Engineer: How does a small protein grip a site that combines an exposed β-strand edge, hydrophobic helix faces and scattered charges? The target is a DUF4351 domain-containing protein from Nostocales, and the design is a 64-residue minibinder.

Target sequence: MPRLWILSPTASEDFLEGFGSELDEDKWGRGVYFFDKSWRGAIVAIHQLPVTPETLWLRLLGKGRVQQRAIEEVQVLDINNPLRSKAIDLLANLKTTLELNQNLDVEDRDLVMQLSPIYEQRLAEAIQQGEINERRTIIQNLLRVRFGTEESQLSAIIEPLLALPPEEFSSFLLQISNLSKEDLLTRFIQK

Starting binder sequence: LDEILDALGPDTLVFLAPDPDDPDDPPPRPVENPGRRPRRSARILLRMFADAVAESLARIAAAR

Computed backbone of the complex, before any changes:
Amino acid sequence: MPRLWILSPTASEDFLEGFGSELDEDKWGRGVYFFDKSWRGAIVAIHQLPVTPETLWLRLLGKGRVQQRAIEEVQVLDINNPLRSKAIDLLANLKTTLELNQNLDVEDRDLVMQLSPIYEQRLAEAIQQGEINERRTIIQNLLRVRFGTEESQLSAIIEPLLALPPEEFSSFLLQISNLSKEDLLTRFIQK
Amino acid sequence: LDEILDALGPDTLVFLAPDPDDPDDPPPRPVENPGRRPRRSARILLRMFADAVAESLARIAAAR
Repeated sequence: MPRLWILSPTASEDFLEGFGSELDEDKWGRGVYFFDKSWRGAIVAIHQLPVTPETLWLRLLGKGRVQQRAIEEVQVLDINNPLRSKAIDLLANLKTTLELNQNLDVEDRDLVMQLSPIYEQRLAEAIQQGEINERRTIIQNLLRVRFGTEESQLSAIIEPLLALPPEEFSSFLLQISNLSKEDLLTRFIQK
Repeated sequence: LDEILDALGPDTLVFLAPDPDDPDDPPPRPVENPGRRPRRSARILLRMFADAVAESLARIAAAR
């Protein structure tokens, strides 16, 4: 049976216990309250949640400083976190979607402003990705022109070449006509 | 339920999420509250992040 989750940005412990809900602190920690088993309901008092990676997505649904903290945490998520790019995309889209609405309340207008750094971060990352994609295309075209189509050994040098600083990438472009296949493999494939 | 929602205020969100112990439960979904208007951002966020929120709840329970 699905559970009904009630997500409240703010609710005091005394208030929630007055409705007959109780913490299950050993299993759920702070901020999550369960009703008697007669109905399958739980309340999340978002402002009471501990600040942990597990609570991040719930804290995004809060407001005020709790929500602001959660947005800042999204900005510094590990690049290897599988939800990072999607979260940045969705939050930047939220900013744009809210800006189209002429009758935003004051809290949502504040949120639009708080999302500006996320929006700029997505833009900067998209520009960087576009630069990487263009470099990849240049490398692939140069290798095809110089050495012919489909050489699996040379495919392995693409990622090392993409990692080059701009000046070294330019130096490679100037030298490619003078480098043999063996020179490239020795230079960029170590071990 | 209506008494609790009235007492918690207009920014309260409601959604259904699967019980971890019931593999046949439907995927997480927001529930509309008649007569309530949560902030537009909150409604949008819940729709966009419903699966992540449900996973967050499961991870909280499993971490303990």

Analyst: It has to satisfy backbone hydrogen bonds while covering nonpolar surface and accommodating those charges. The binder's strand pairs with the target's R3, W5 and L7. Its first helix lies against target F15, F19 and F35, and its second runs from near target D108, past L94 and W57, to W28. Every structure and binding effect here is computed rather than measured, so any of them may be mistaken.

Engineer: With that design as the baseline, what does L57Y do in the second helix?

Analyst: It is predicted to be strongly deleterious. Binder L57 sits among target W5, W28 and L58. Tyrosine keeps those neighbours and also reaches V44, but its rigid ring and polar hydroxyl may fit poorly in such a hydrophobic space. Touching more of the target does not guarantee a better fit.

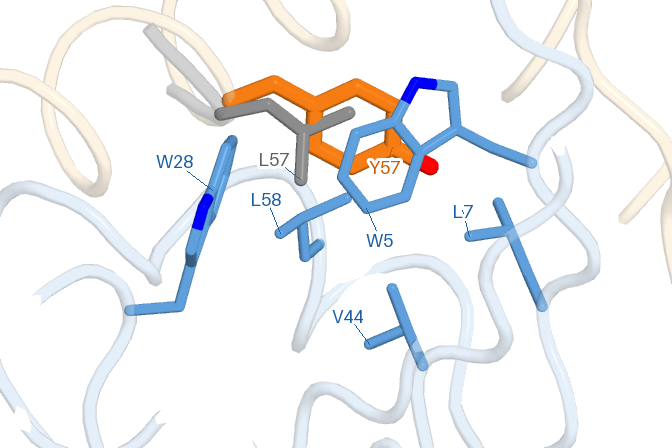
L57Y is shown with the old side chain in gray, the new one in orange, and target residues including W5, W28, V44 and L58 in blue. Throughout, dashed lines are the polar contacts of just the one model drawn; only those that persist from model to model count as bonds in the text.

Engineer: And V53W, a turn earlier in that helix?

Analyst: That mutant is expected to be a weaker binder. Tryptophan meets the same target residues as valine, W57, L58 and L61, while binder L57 loses touch with target L58. Binder A17 gains a hydrogen bond to target W5, but the large indole probably disturbs the neighbouring packing.

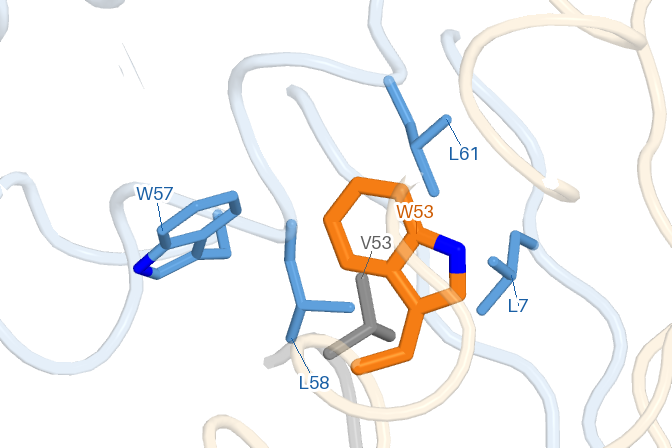
V53W is shown beside target W57, L58 and L61.

Engineer: What about V14I, on the binder's strand?

Analyst: The prediction is neutral. Both side chains rest against target L4, and both are β-branched, which suits a strand. The extra carbon finds no new partner, so valine stays.

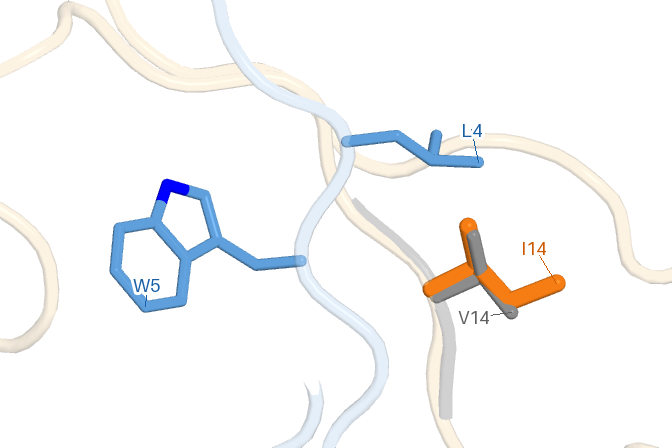
V14I is shown with target L4 and W5.

Engineer: How does R39S fare, in the loop before the second helix?

Analyst: It is predicted to be neutral. Binder R39 forms salt bridges with target E107 and D108 and a hydrogen bond to the backbone of G62, whereas serine makes no lasting contact. Those bonds may be worth little overall, because charged groups give up favorable interactions with water to form them.

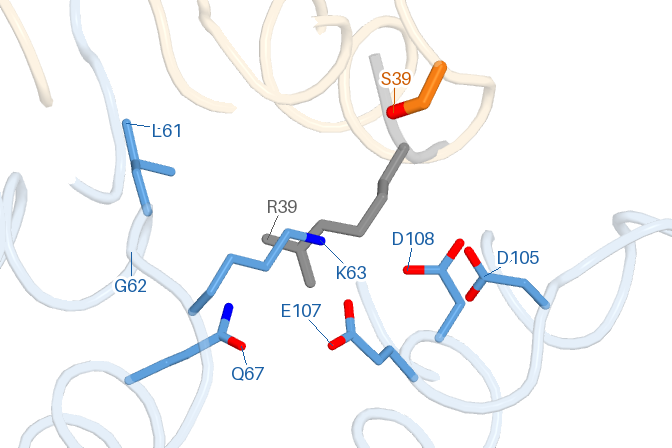
R39S is shown near target G62, E107 and D108.

Engineer: And a hydrophobic residue there, R39I?

Analyst: Again, no real change in binding is expected. Isoleucine also gives up the arginine's bonds and finds no steady partner on the target. With both polar and nonpolar replacements tolerated, the arginine looks dispensable, though it remains in the baseline.

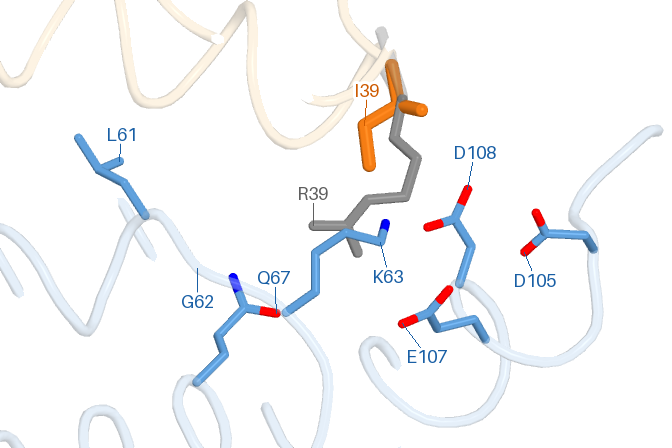
R39I is shown with target G62, K63, E107 and D108.

Engineer: What happens with L45Y, in the second helix?

Analyst: This mutation is predicted to be neutral. Leucine touches target L61 and L94. Tyrosine keeps L61, exchanges L94 for L60 and hydrogen-bonds to the backbone of target W57. Finding a polar partner may be what lets it break even among these leucines. It is not carried forward.

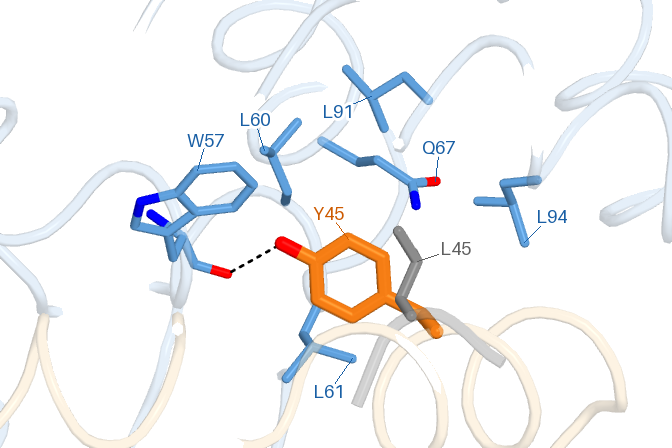
L45Y is shown among target W57, L60, L61 and L94.

Engineer: What about D11I, in the loop leading into the strand?

Analyst: A weaker binder is expected. Binder D11 touches target P9 and forms a salt bridge with K63, although it lies near the like-charged E107. Isoleucine keeps only the P9 contact. Losing the bridge may outweigh the relief from repulsion, or a branched hydrophobic residue may suit the loop less well than aspartate.

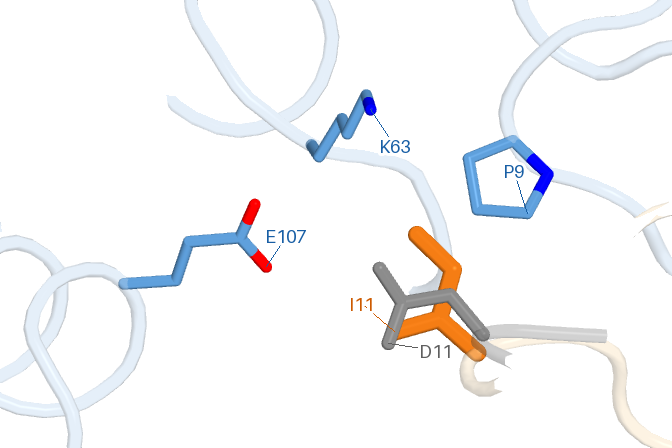
D11I is shown with target P9, K63 and E107.

Engineer: Back on the strand, what does L16V do?

Analyst: It is predicted to be neutral. Leucine lies against target L4, while the shorter valine only grazes P2, R3 and L4. That side-chain contact seems to contribute little, or valine's preference for strands offsets its loss.

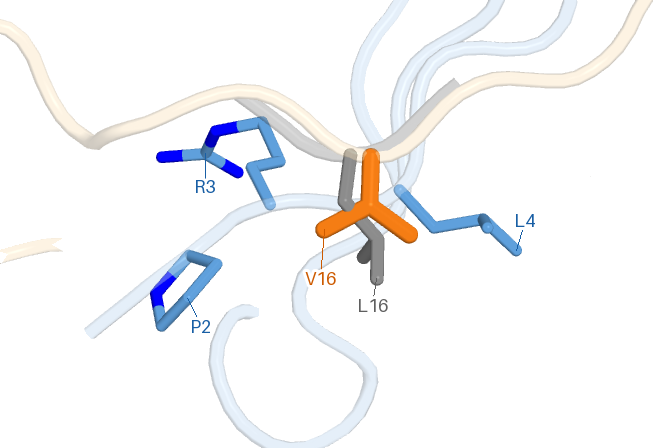
L16V is shown beside target P2, R3 and L4.

Engineer: And its neighbour, with F15K?

Analyst: The mutant is expected to bind about as well as the baseline. Binder F15 pairs its backbone with target W5 and lays its ring against W5 and L7. Lysine retains the pairing without the side-chain contacts. Elsewhere, binder I60 gains contact with target W5 and V32, which may compensate.

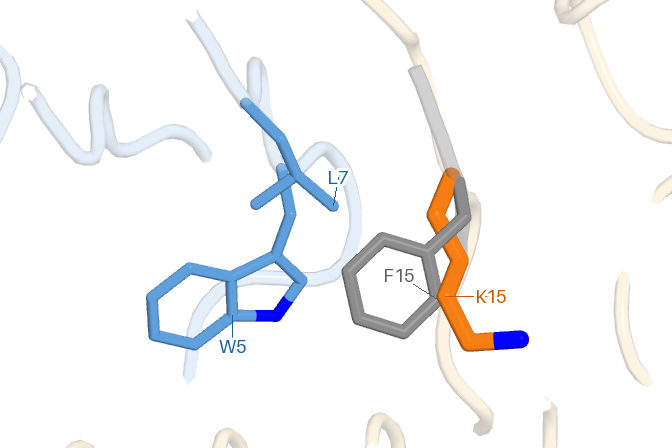
F15K is shown with target W5 and L7.

Engineer: What if the ring stays, as in F15Y?

Analyst: That too is predicted to be neutral. Tyrosine preserves the backbone bond to target W5 and the ring contacts with W5 and L7. Its hydroxyl gains no evident partner, and phenylalanine stays.

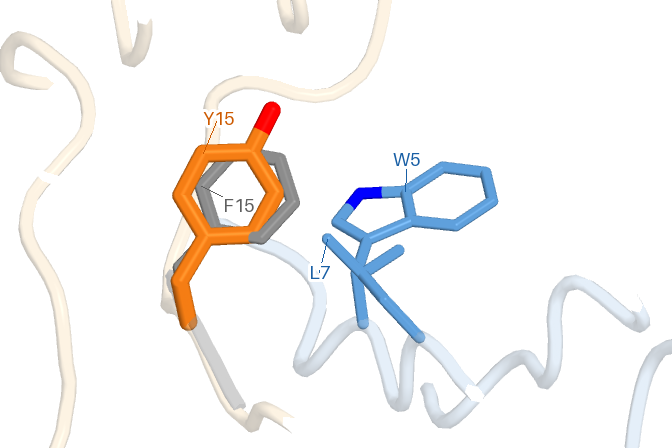
F15Y is shown against target W5 and L7.

Engineer: And a smaller ring, F15H?

Analyst: This one is predicted to be deleterious. Histidine holds the backbone bond but loses the packing against target W5 and L7. Lysine loses the same packing without a penalty, so these contacts do not explain the difference.

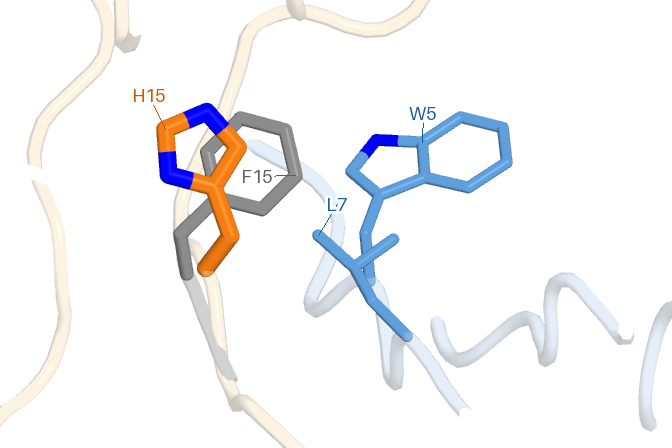
F15H is shown next to target W5 and L7.

Engineer: What does A52E do, midway along the second helix?

Analyst: The mutant is expected to be a stronger binder, and it becomes the baseline. Alanine touches only target W57. Glutamate keeps that contact, extends to L83 and forms a salt bridge with K86. It probably suits this border of the hydrophobic patch because its methylenes can cover nonpolar surface while its charged tip meets the lysine.

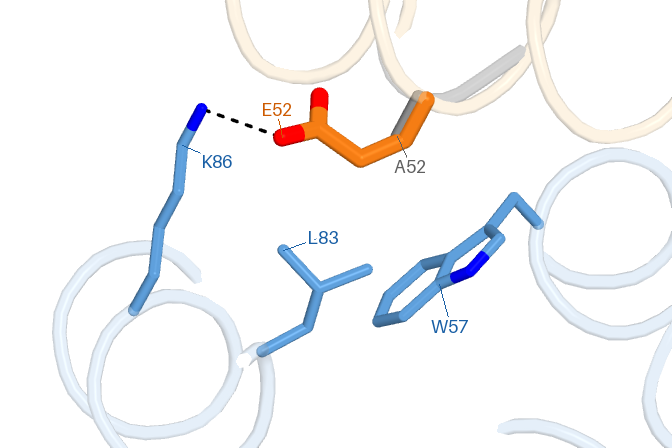
A52E is shown with target W57, L83 and K86.

Engineer: On top of A52E, what about R40P at the start of that helix?

Analyst: It is predicted to be beneficial and is carried forward. The binder's arginine rests against target L98 and N101, whereas proline only brushes those residues, L104 and D108. Contacts alone do not account for the gain. Proline often fits well in a helix's first turn, so it may steady the local backbone.

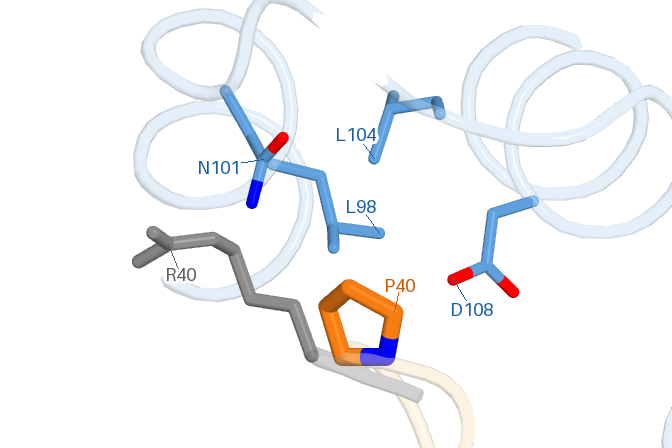
R40P is shown near target L98, N101, L104 and D108.

Engineer: With R40P/A52E as the baseline, how does I44F fare?

Analyst: The expected effect is neutral. Isoleucine, on the second helix, contacts target L94, and phenylalanine adds N93. Meanwhile binder M48 loses both of those partners, so the ring may simply take over surface that its neighbour was covering. Isoleucine stays.

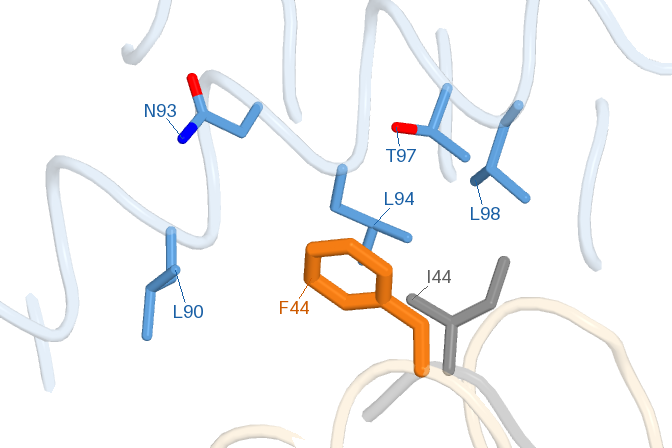
I44F is shown with target N93, L94 and L98.

Engineer: And A61M, near the far end of the helix?

Analyst: Binding is predicted to be essentially unchanged. Alanine touches target W5 in this baseline, and methionine also reaches R3 and F34. The added surface may only repay the cost of ordering a flexible side chain, and the mutation is not kept.

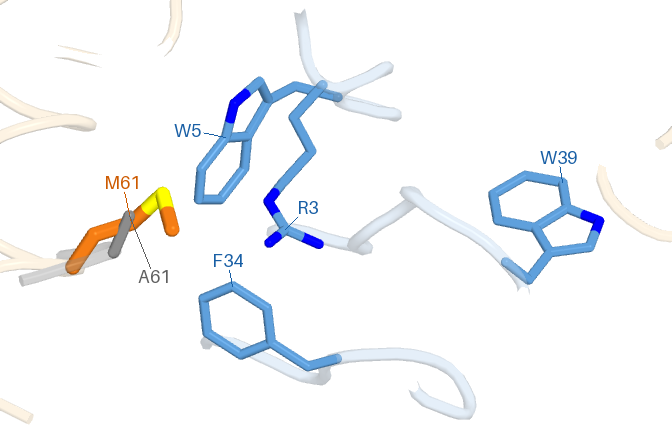
A61M is shown beside target R3, W5 and F34.

Engineer: What happens with L13Q, at the start of the strand?

Analyst: It is predicted to be beneficial, making L13Q/R40P/A52E the baseline. Glutamine preserves the backbone pairing with target L7 but gives up leucine's contact with L61. Nearby, binder T12 gains a hydrogen bond to target S8, and binder F15 and L16 gain contact with target L7 and P2, respectively. The strand may sit better, though the contacts leave the cause uncertain. Binder D11 also loses its salt bridge to target K63, so that bridge does not seem essential.

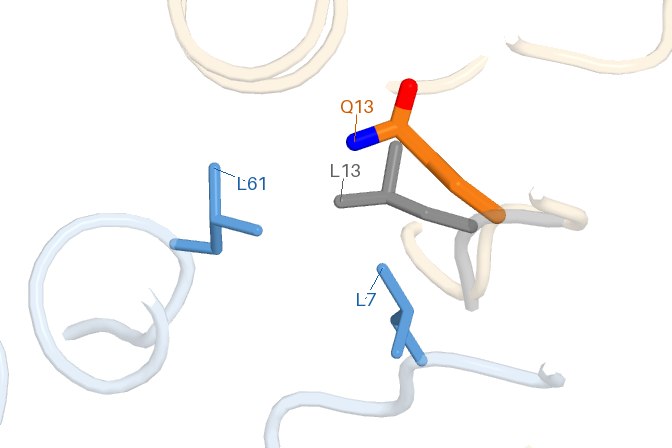
L13Q is shown with target L7 and L61.

Engineer: Against that baseline, what does R39E do?

Analyst: A much weaker binder is expected. Here binder R39 lies against target D105, E107 and D108, forming a salt bridge with D108. Glutamate gains a bridge to target K63 but brings negative charge close to that whole acidic cluster. Serine and isoleucine are tolerated on the earlier baseline, so repulsion is a likelier explanation than the loss of arginine.

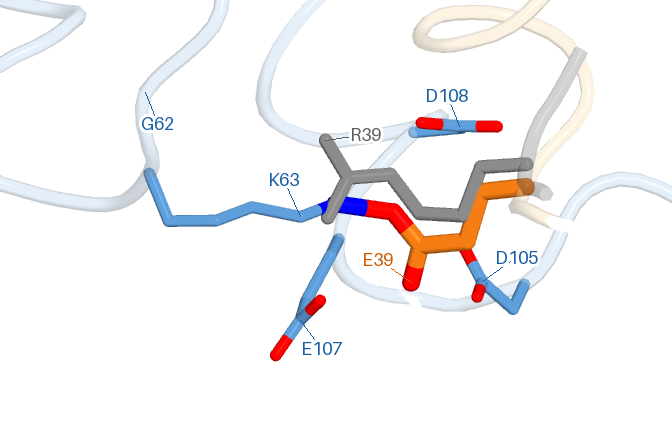
R39E is shown among target K63, D105, E107 and D108.

Engineer: What about T12N, just before the strand?

Analyst: The mutation is predicted to be deleterious. Threonine touches and hydrogen-bonds to target S8, and asparagine does the same while adding I6, so the local contacts offer no clear reason. Threonine's β-branching may better support the extended backbone entering the strand.

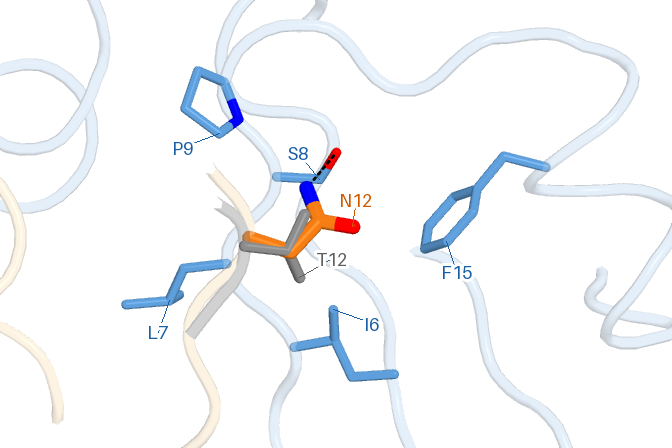
T12N is shown with target I6, L7 and S8.

Engineer: Which design comes out best overall?

Analyst: The L13Q/R40P/A52E mutant, which is expected to be a much stronger binder than the starting design and has a confidently modelled interface.

Final binder sequence: LDEILDALGPDTQVFLAPDPDDPDDPPPRPVENPGRRPRPSARILLRMFADEVAESLARIAAAR

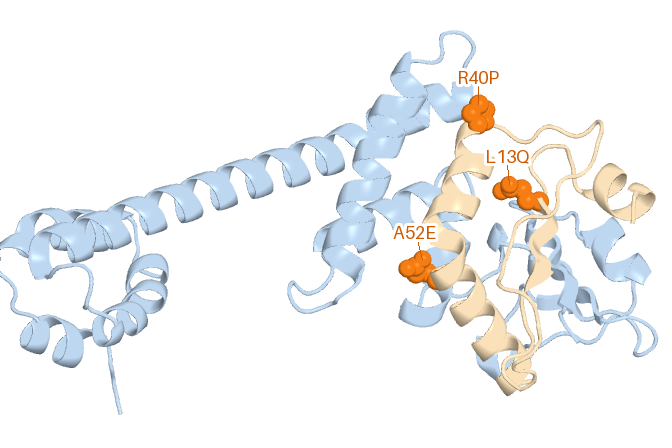
The whole final complex is shown with the target in pale blue, the binder in pale orange, and the side chains changed by L13Q/R40P/A52E as orange spheres.

Engineer: So what does this target want from a binder?

Analyst: The predictions favor a paired strand flanked by well-fitted hydrophobic helices. Binder positions 13, 15 and 17 pair through their backbones with target L7, W5 and R3. Glutamine is preferred to leucine at 13, while phenylalanine, tyrosine and lysine all serve at 15. Leading into the strand, threonine is favored over asparagine at 12, and aspartate over isoleucine at 11.

In the models, binder I4, A7 and L8 cover the patch around target F15 and F19, and binder M48 and F49 cover the one around target L90, although none of these is varied here. Along the second helix, the predictions favor compact aliphatic residues at 53 and 57, glutamate at 52 to meet target K86, and proline at 40. Extra bulk at 44, 45 or 61 brings no predicted gain.

The choices to avoid are tyrosine at 57, tryptophan at 53, histidine at 15 and negative charge at 39, where the binder faces the target's acidic cluster and either arginine or an uncharged residue is expected to do.